The residue that stands out at this site is a phenylalanine, an aromatic ring with arginines for near neighbours. It belongs to a DNA-binding transcriptional MerR regulator from Rhodospirillales, shown here perhaps only in part. The binder is a minibinder of 69 residues.

Target sequence: MDRDHTYTVSELAKLFDLTPQALRFYEEKGLLSPGRMGGARFYTYRDRARLQMIQRFRRLGFSLEDIAEYLDLYRSGQDGSDQYRVGLEKIRRRLAEMETMRQEVETIISELHVLEDEALTRIGAGAATGE
Starting binder: MRRRRRIRLIIRFMLRILRFFQREVDDALRPVEGSDEPAEARIERLFDAMERYLRVIRRFKRIAERLRQ

The predicted pose of the binder on its target:
Amino acid sequence: MDRDHTYTVSELAKLFDLTPQALRFYEEKGLLSPGRMGGARFYTYRDRARLQMIQRFRRLGFSLEDIAEYLDLYRSGQDGSDQYRVGLEKIRRRLAEMETMRQEVETIISELHVLEDEALTRIGAGAATGE
Amino acid sequence: MRRRRRIRLIIRFMLRILRFFQREVDDALRPVEGSDEPAEARIERLFDAMERYLRVIRRFKRIAERLRQ
Repeated sequence: MDRDHTYTVSELAKLFDLTPQALRFYEEKGLLSPGRMGGARFYTYRDRARLQMIQRFRRLGFSLEDIAEYLDLYRSGQDGSDQYRVGLEKIRRRLAEMETMRQEVETIISELHVLEDEALTRIGAGAATGE
Repeated sequence: MRRRRRIRLIIRFMLRILRFFQREVDDALRPVEGSDEPAEARIERLFDAMERYLRVIRRFKRIAERLRQ
């Protein structure tokens, strides 16, 4: 773990299975702030750790705007209570969205139960009238 | 007939798994009185539980949609 190690665009993108365009996109959104060396972008260990967190929030389904807001509070050196409070609000909102998705699954499952019961009724009626 | 029995078993299994992961998220959200667990560790457990729950929800939605068709 070399905190003075730097990464090129290609190295960092490969490490996270991303394209260089994805890293540029994050830069444009203010989520990454690479350094410049001879006009070439380079990333530090801090940038790698930040990207890891960005990717985790993306897997959780947070928007880029939510991620940017959370990370900006951390960067500004605000006390931990503000970042904690903002994070909790975003987490609660995402959990409510996940509950809606869960309910959608249960609705589909309920529809499958109804179809199963209808099929069993038709099979039973066919058996009773057959031979 | 054999396909319909397997579908019913799959549905029962999916519902049980959804309740399990929902409980994991709820447990991670619940304050633990008297705990000296750092806030960062609590948040990490919550994110882990949310990731697992979301993955299961998405997967079961795809399975249920395929079975409905």

The phenylalanine is target Phe57. In the starting model, binder helix 2 covers it with Phe47, while binder Glu44, Asp48 and Glu51 form salt bridges with target Arg56 and Arg59. Further along, binder Met50, Leu54 and Ile57 cover a greasy strip including target Leu60, Ile91, Leu95, Met98 and Met101. Binder helix 1 runs past target Ile109, Leu112 and His113 towards Glu116. Nothing here was measured at the bench: structures and binding outcomes alike are computed. Each candidate below is compared with the parent, the best design so far.

Would you kindly tell me whether the Leu15→His, Phe47→Tyr variant is a gain or a loss for binding, in your view?

Prediction: Seemingly a loss, so the parent stays. On helix 1, Leu15 packs against target Glu106 and Ile109; on helix 2, Phe47 covers Arg56, Phe57, Leu60 and Ile91. The candidate's modelled pose is too uncertain to show new contacts. Histidine's polarity may suit Ile109 poorly, but the pair is not separated here.

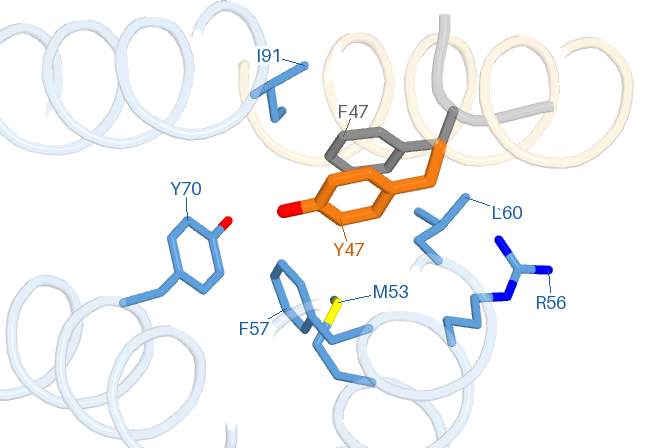
Phe47→Tyr, with the old side chain gray, the new one orange and target residues, including Arg56, Phe57, Leu60 and Ile91, blue. The close-ups each come from a single predicted structure, whose polar contacts are dashed; the text goes by what most predictions agree on, which may be fewer bonds.

Should Ile17→Thr with Phe47→Tyr go into the affinity-maturation round?

Prediction: Yes; together they seem to boost binding, and both enter the parent. Residue 17, on helix 1, has no steady target contact before or after. Tyr47 keeps all four of Phe47's partners: Arg56, Phe57, Leu60 and Ile91. The ring is retained, but the contacts don't explain the gain or say which replacement earns it.

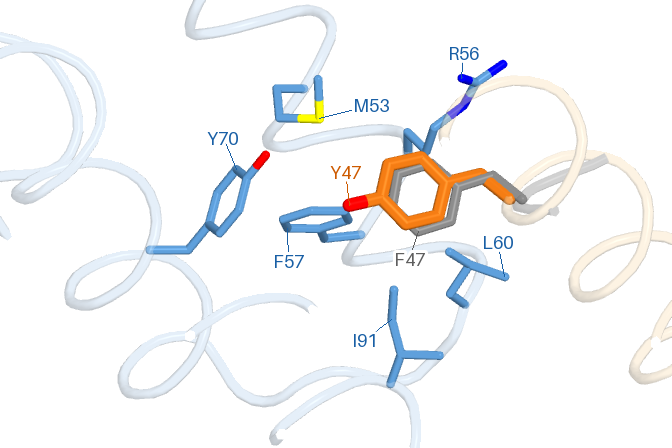
Phe47→Tyr beside target Arg56, Phe57, Leu60 and Ile91.

Is Tyr47→Met plus Leu54→Glu something I'd regret ordering, binding-wise?

Prediction: Probably; binding is expected to get worse, and the parent stands. Met47 keeps Arg56, Phe57 and Leu60 and reaches target Met53, but loses Ile91. Glu54, also on helix 2, gains a salt bridge with target Arg94 and keeps Met98, yet gives up Leu60 and Met101. Elsewhere, binder Glu44 loses its salt bridge with Arg56. A likely reason is that a charge at 54 replaces greasy contact, though Met47 may contribute.

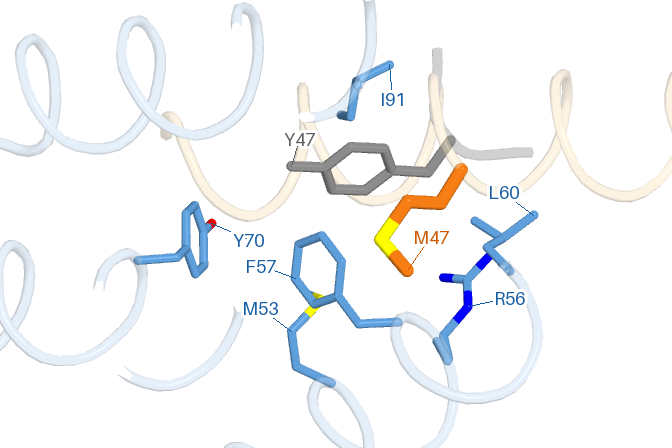
Tyr47→Met beside target Met53, Arg56, Phe57, Leu60 and Ile91.

Is the Ile11→Arg, Met14→Ile variant a gain or a loss for binding, in your view?

Prediction: Seemingly a gain, and both replacements join the parent. On helix 1, Ile11 packs on target Ile109 and Leu112; Arg11 keeps Ile109, touches His113 and adds a hydrogen bond to Ser110. Ile14 still packs on Ile109, as Met14 did. Binder Ile7 gains Leu112, His113 and a backbone hydrogen bond to Glu116, while Arg8 loses its salt bridge with Glu116. Arginine's mix of long carbon chain and polar end may suit this mixed patch.

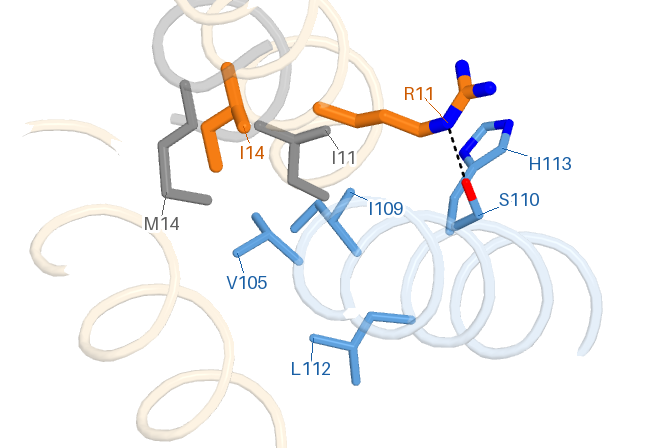
Ile11→Arg and Met14→Ile near target Val105, Ile109, Ser110, Leu112 and His113.

Should Leu29→Phe with Met50→Arg go into the round?

Prediction: No; the pair seems to undermine binding badly, and the parent is unchanged. Leu29, late in helix 1, packs on target Leu95. Met50, on helix 2, packs on Leu60, Ile91, Arg94 and Leu95. No trustworthy bound arrangement emerges for the candidate. Arg50 would bring positive charge towards Arg94, a plausible cause, but Phe29 is not cleared.

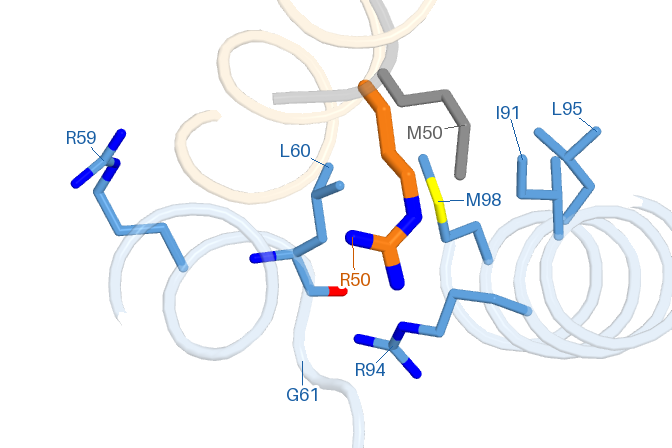
Met50→Arg laid onto the earlier design's pose, near target Leu60, Ile91, Arg94 and Leu95.

Is Phe60→Thr plus Ala64→Leu something I'd regret ordering?

Prediction: Probably; binding is predicted to be much worse, and the parent holds. Both sites are on helix 2. Phe60 only grazes target Val105, and Ala64 packs on Ile108. The model gives no dependable view of Thr60 or Leu64 at the interface, and the old contacts are too modest to explain so large a drop.

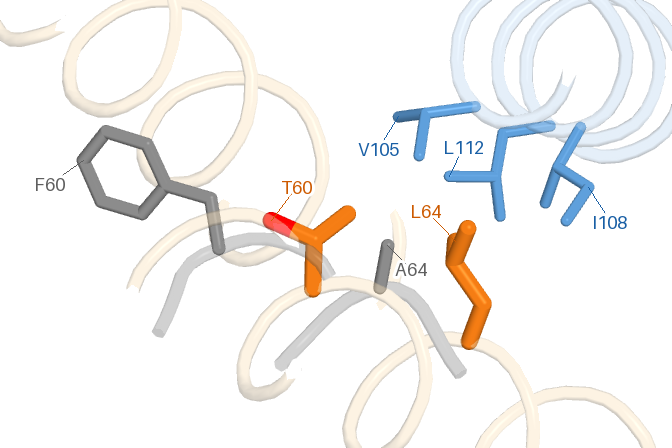
Ala64→Leu and Phe60→Thr near target Val105, Ile108 and Leu112.

Would you call the Ile57→Trp, Glu65→Arg variant a gain or a loss for binding?

Prediction: Seemingly a loss, and a large one; the parent remains. Ile57, in helix 2, packs on target Met98, Met101 and Arg102, whereas Glu65 merely brushes Ile108. The new contacts cannot be read with confidence. Tryptophan is far bulkier than isoleucine and may not fit the same space, though Arg65 could share the blame.

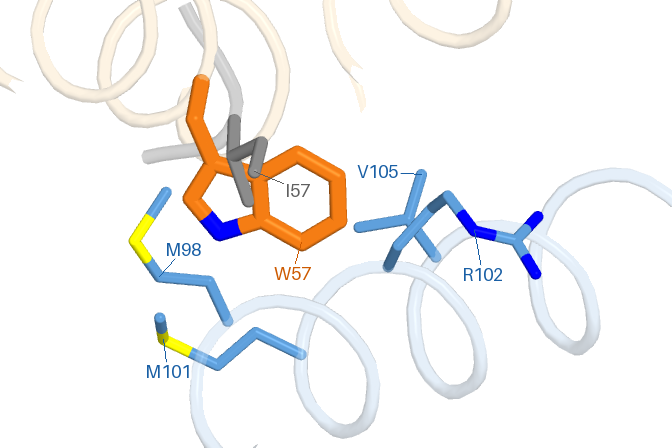
Ile57→Trp near target Met98, Met101, Arg102 and Val105.

Should Leu18→Tyr with Met50→Ser go into the affinity-maturation round?

Prediction: No; binding seems heavily undermined, and the parent is kept. Leu18, on helix 1, packs on target Arg102. Met50 again brings its contacts with Leu60, Ile91, Arg94 and Leu95. The candidate's placement is unreliable, but serine is small and polar and probably cannot replace methionine's greasy coverage. Tyr18's share is unknown.

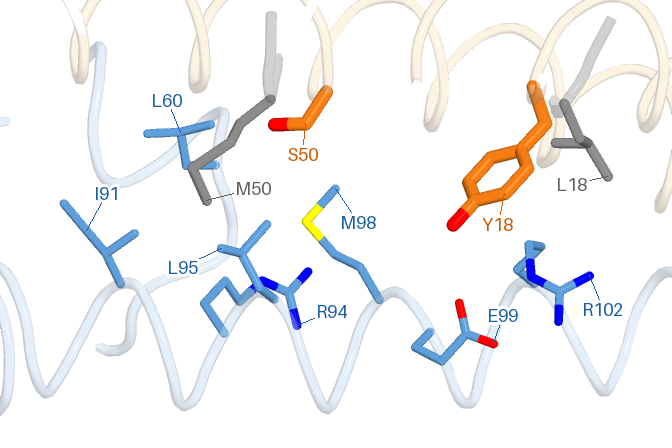
Leu18→Tyr and Met50→Ser laid onto the earlier design's pose, near target Leu60, Ile91, Leu95 and Arg102.

Is Leu29→Phe plus Glu51→Tyr something I'd regret ordering, binding-wise?

Prediction: Probably; binding is modelled as far worse, and the parent stays. Phe29 keeps target Leu95 and adds Arg92. Tyr51, on helix 2, still packs on Arg59 but loses Glu51's salt bridge with it. Nearby, binder Tyr47 lets go of Phe57 and Ile91, and Asp48 loses its salt bridge with Arg56. Losing negative charge opposite arginine is the likelier problem, but the two replacements are not separated.

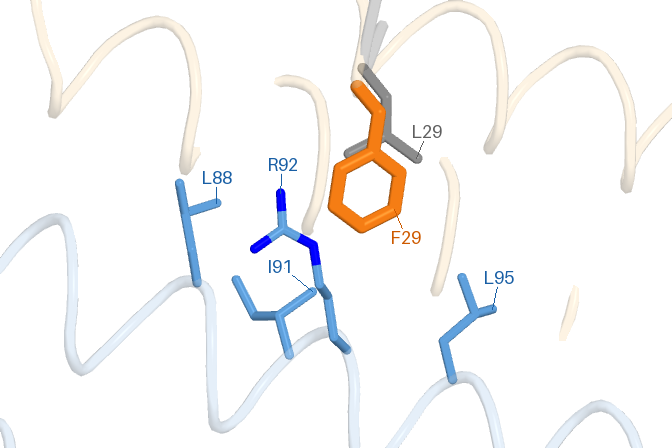
Leu29→Phe near target Leu88, Ile91, Arg92 and Leu95.

Is the Ile14→Lys, Leu15→Gln variant a gain or a loss, in your view?

Prediction: Seemingly a severe loss, so neither replacement is adopted. These helix 1 neighbours pack on different target residues: Ile14 on Ile109, Leu15 on Glu106. What Lys14 and Gln15 would touch is unclear. Charge and polarity probably suit greasy Ile109 less well than isoleucine does, but the pair must be judged together.

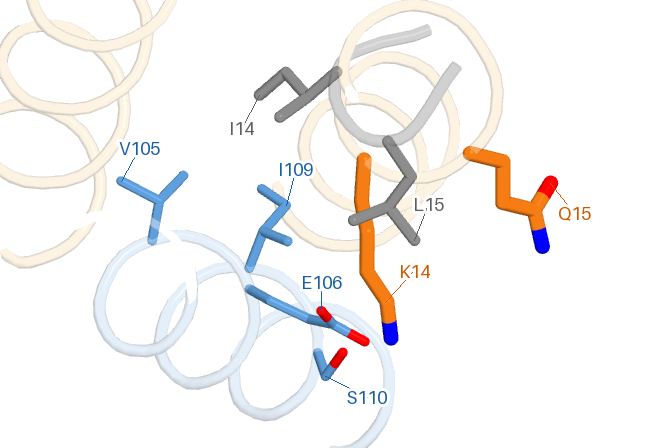
Ile14→Lys and Leu15→Gln laid onto the earlier design's pose, near target Val105, Glu106, Ile109 and Ser110.

Should Glu65→Asp with Leu67→Ala go into the round?

Prediction: No; they seem to undermine binding, and the parent is retained. Near the end of helix 2, Asp65 skims target Ile108 just as Glu65 did. Leu67 lightly touches Ile109 and Leu112; Ala67 reaches only Leu112. On helix 1, Ile7 loses its Leu112 contact and its backbone hydrogen bond to Glu116. Alanine's smaller greasy surface may matter, but these slim contacts leave doubt.

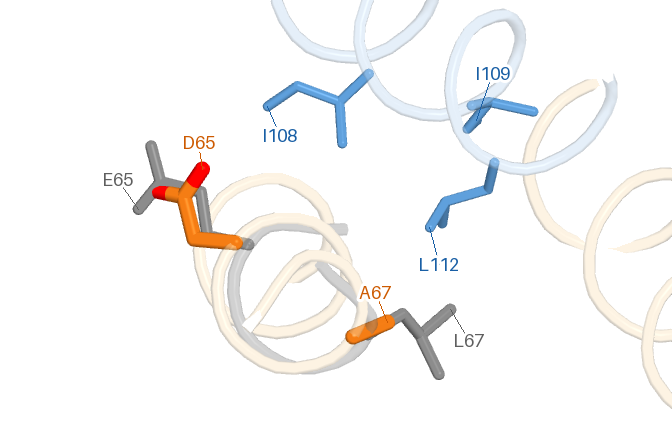
Leu67→Ala and Glu65→Asp near target Ile108, Ile109 and Leu112.

Is Arg5→Glu plus Glu51→Met something I'd regret ordering?

Prediction: Probably; the predicted loss is large, and the parent stands. Arg5, early in helix 1, lies lightly against target Glu116 and Leu120. Glu51 packs on Arg59 and forms a salt bridge with it. The candidate's binding mode is unresolved. Both replacements seem to spoil the charge match, placing Glu5 near Glu116 and neutral Met51 near Arg59; their shares cannot be divided.

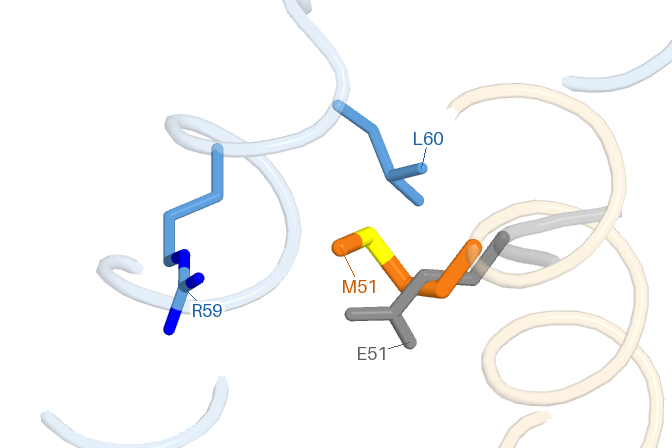
Glu51→Met near target Arg59 and Leu60.

Would the Arg6→His, Tyr47→Lys variant be a gain or a loss for binding?

Prediction: Seemingly a loss, again a large one, and the parent is untouched. Arg6, on helix 1, contributes a backbone hydrogen bond to target Glu116, so its side chain is not what makes that bond. Tyr47 covers Arg56, Phe57, Leu60 and Ile91. No firm pose shows what follows. Lys47 would swap an aromatic ring for positive charge beside Arg56, a reasonable suspect.

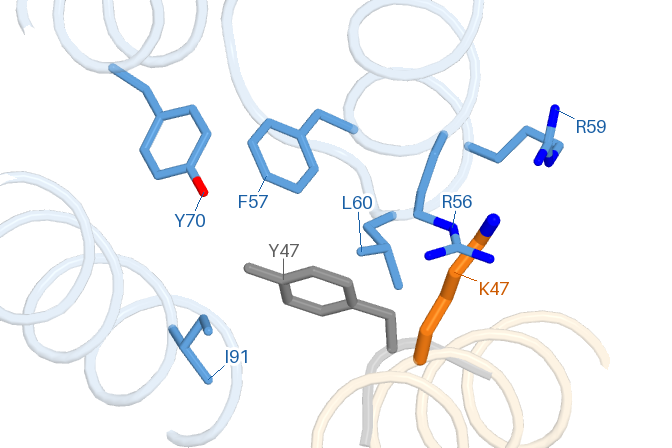
Tyr47→Lys laid onto the earlier design's pose, near target Arg56, Phe57, Leu60 and Ile91.

Should Ile43→Phe with Ala64→Val go into the affinity-maturation round?

Prediction: Yes; the pair seems to boost binding, and both become part of the parent. At the start of helix 2, Ile43 barely meets target Tyr84; Phe43 packs on Tyr84 and Ile91. Further along, Ala64 packs on Ile108, and Val64 adds Val105 and Ile109. Larger greasy side chains probably cover more of the target at both sites, but neither is credited alone.

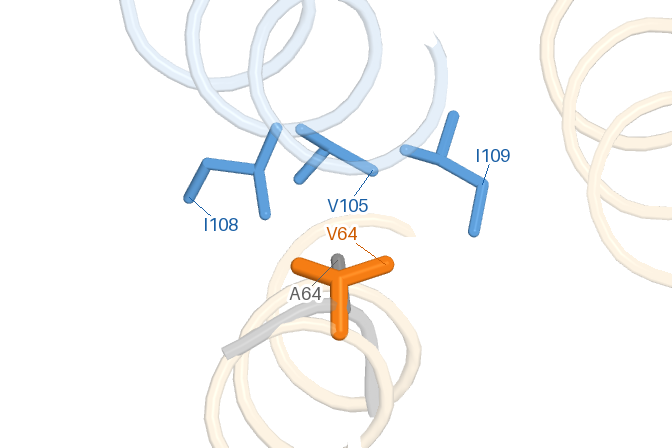
Ala64→Val near target Val105, Ile108 and Ile109.

Is Arg11→Tyr plus Glu51→Asn something I'd regret ordering, binding-wise?

Prediction: Probably; binding is expected to be far worse, and the parent stays. Arg11 packs on target Ile109 and His113 and hydrogen-bonds to Ser110. Glu51 now forms salt bridges with both Arg56 and Arg59 and packs on Leu60. The replacements' own contacts remain undetermined. Neutral Asn51 cannot offer a salt bridge, a likely cost, while Tyr11's effect is not isolated.

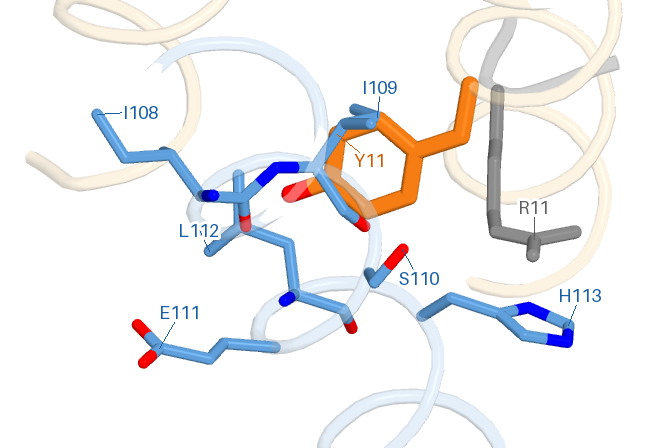
Arg11→Tyr laid onto the earlier design's pose, near target Ile109, Ser110, Leu112 and His113.

Is the Arg4→Ala, Ile10→Leu variant a gain or a loss, in your view?

Prediction: Seemingly neither; a wash, and the parent is kept. On helix 1, Ala4 still packs on target Leu120, as Arg4 did, and Leu10 sits more firmly on Ile109 than Ile10. Binder Arg3 gains a salt bridge with Glu116, while Ile7 and Arg8 lose backbone hydrogen bonds to that residue. These gains and losses may roughly cancel.

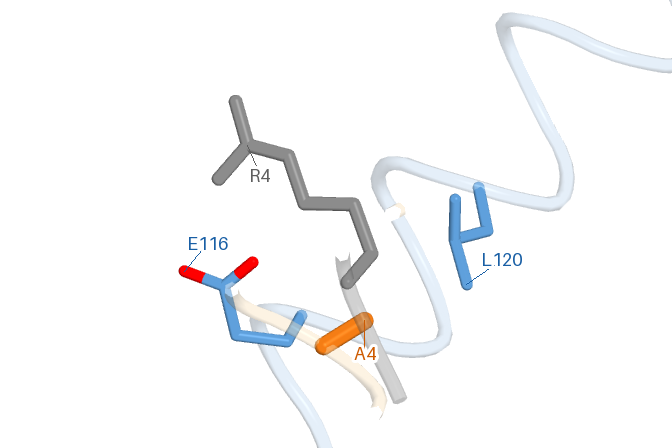
Arg4→Ala near target Glu116 and Leu120.

Should Phe21→Leu with Glu44→Gln go into the round?

Prediction: No; binding seems strongly undermined, and the parent holds. Phe21, on helix 1, has no steady target contact. Glu44, on helix 2, forms a salt bridge with target Arg56. The candidate lacks a reliable pose, but glutamine is neutral and would forfeit that charge pairing. This may explain part of the drop; Phe21's role is unclear.

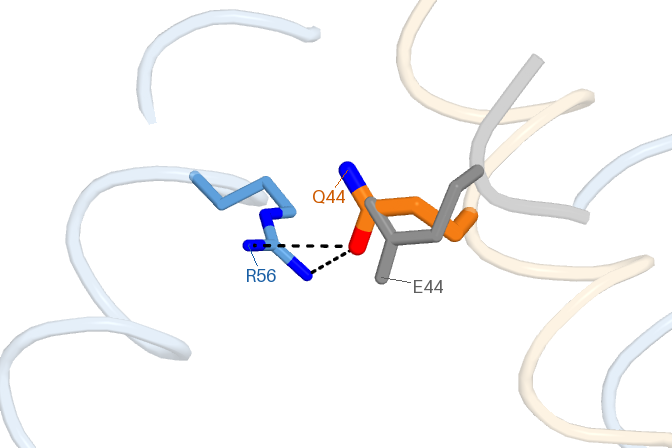
Glu44→Gln near target Arg56.

Is Ile14→Phe plus Phe43→Tyr something I'd regret ordering?

Prediction: Probably; binding is modelled as much worse, and the parent remains. Phe14 leaves target Ile109 for Arg102, Val105 and Glu106. Tyr43 keeps both Tyr84 and Ile91. Ile7 loses its contact and backbone hydrogen bond with Glu116, and Arg8 loses His113, although Arg11 gains a salt bridge with Glu106. Phenylalanine's extra bulk at 14 may disturb helix 1, but Tyr43 is not exonerated.

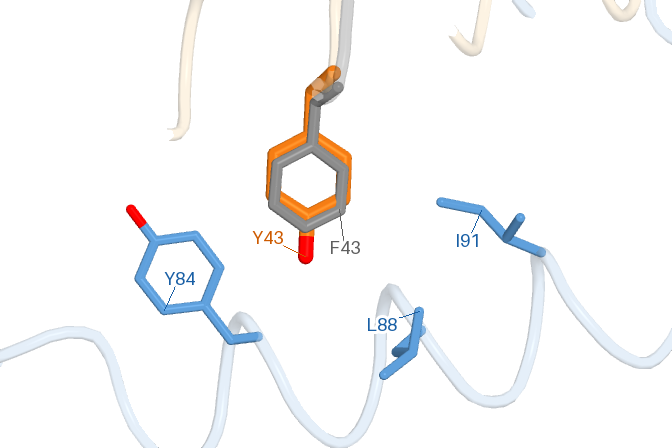
Phe43→Tyr near target Tyr84, Leu88 and Ile91.

Would the Arg11→Tyr, Arg68→Val variant be a gain or a loss for binding?

Prediction: Seemingly a heavy loss, and the parent stands. Arg11 brings its contacts with target Ile109 and His113 and its hydrogen bond to Ser110; Arg68, near the end of helix 2, packs on Ile108. The new arrangement is not dependable. Tyrosine lacks arginine's charge and may replace it poorly at 11, but Val68 changes too.

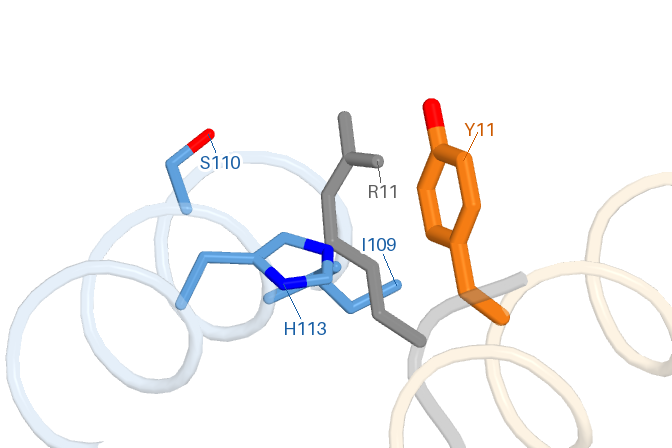
Arg11→Tyr near target Ile109, Ser110 and His113.

The overall best is therefore the parent that gained Phe43 and Val64. It also carries Arg11, Ile14, Thr17 and Tyr47, and its predicted binding is far better than the starting design's. Whether it binds in reality is unknown.

Final binder: MRRRRRIRLIRRFILRTLRFFQREVDDALRPVEGSDEPAEARFERLYDAMERYLRVIRRFKRIVERLRQ

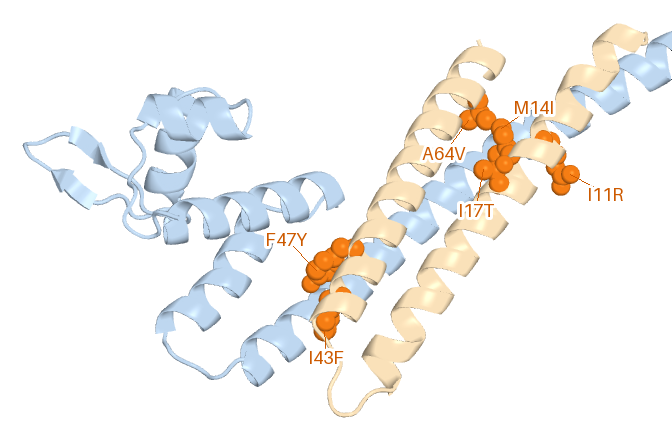
The whole final complex, target pale blue and binder pale orange, with side chains that differ from the start as orange spheres.

What does this target want from a binder? Around Phe57, the predictions favor an aromatic at binder 47; methionine and lysine there both appear in losing pairs. Phenylalanine at 43 suits Tyr84 and Ile91, while tyrosine there is untested apart from Phe14. Beside Arg56 and Arg59, they favor acids at 44, 48 and 51. Every neutral replacement tried at 44 or 51 came in a much weaker pair, and 48 was never varied.

Along the greasy strip, keep methionine at 50, leucine at 54 and isoleucine at 57. Avoid polar or charged residues at 50 and 54, and be wary of tryptophan at 57. Valine at 64 looks favorable, whereas leucine there failed alongside Thr60. On helix 1, favor arginine at 11 near Ser110, isoleucine at 14 against Ile109, and leucine at 15. Position 4 seems more forgiving. Because replacements came in pairs, these are leanings, not verdicts on single residues.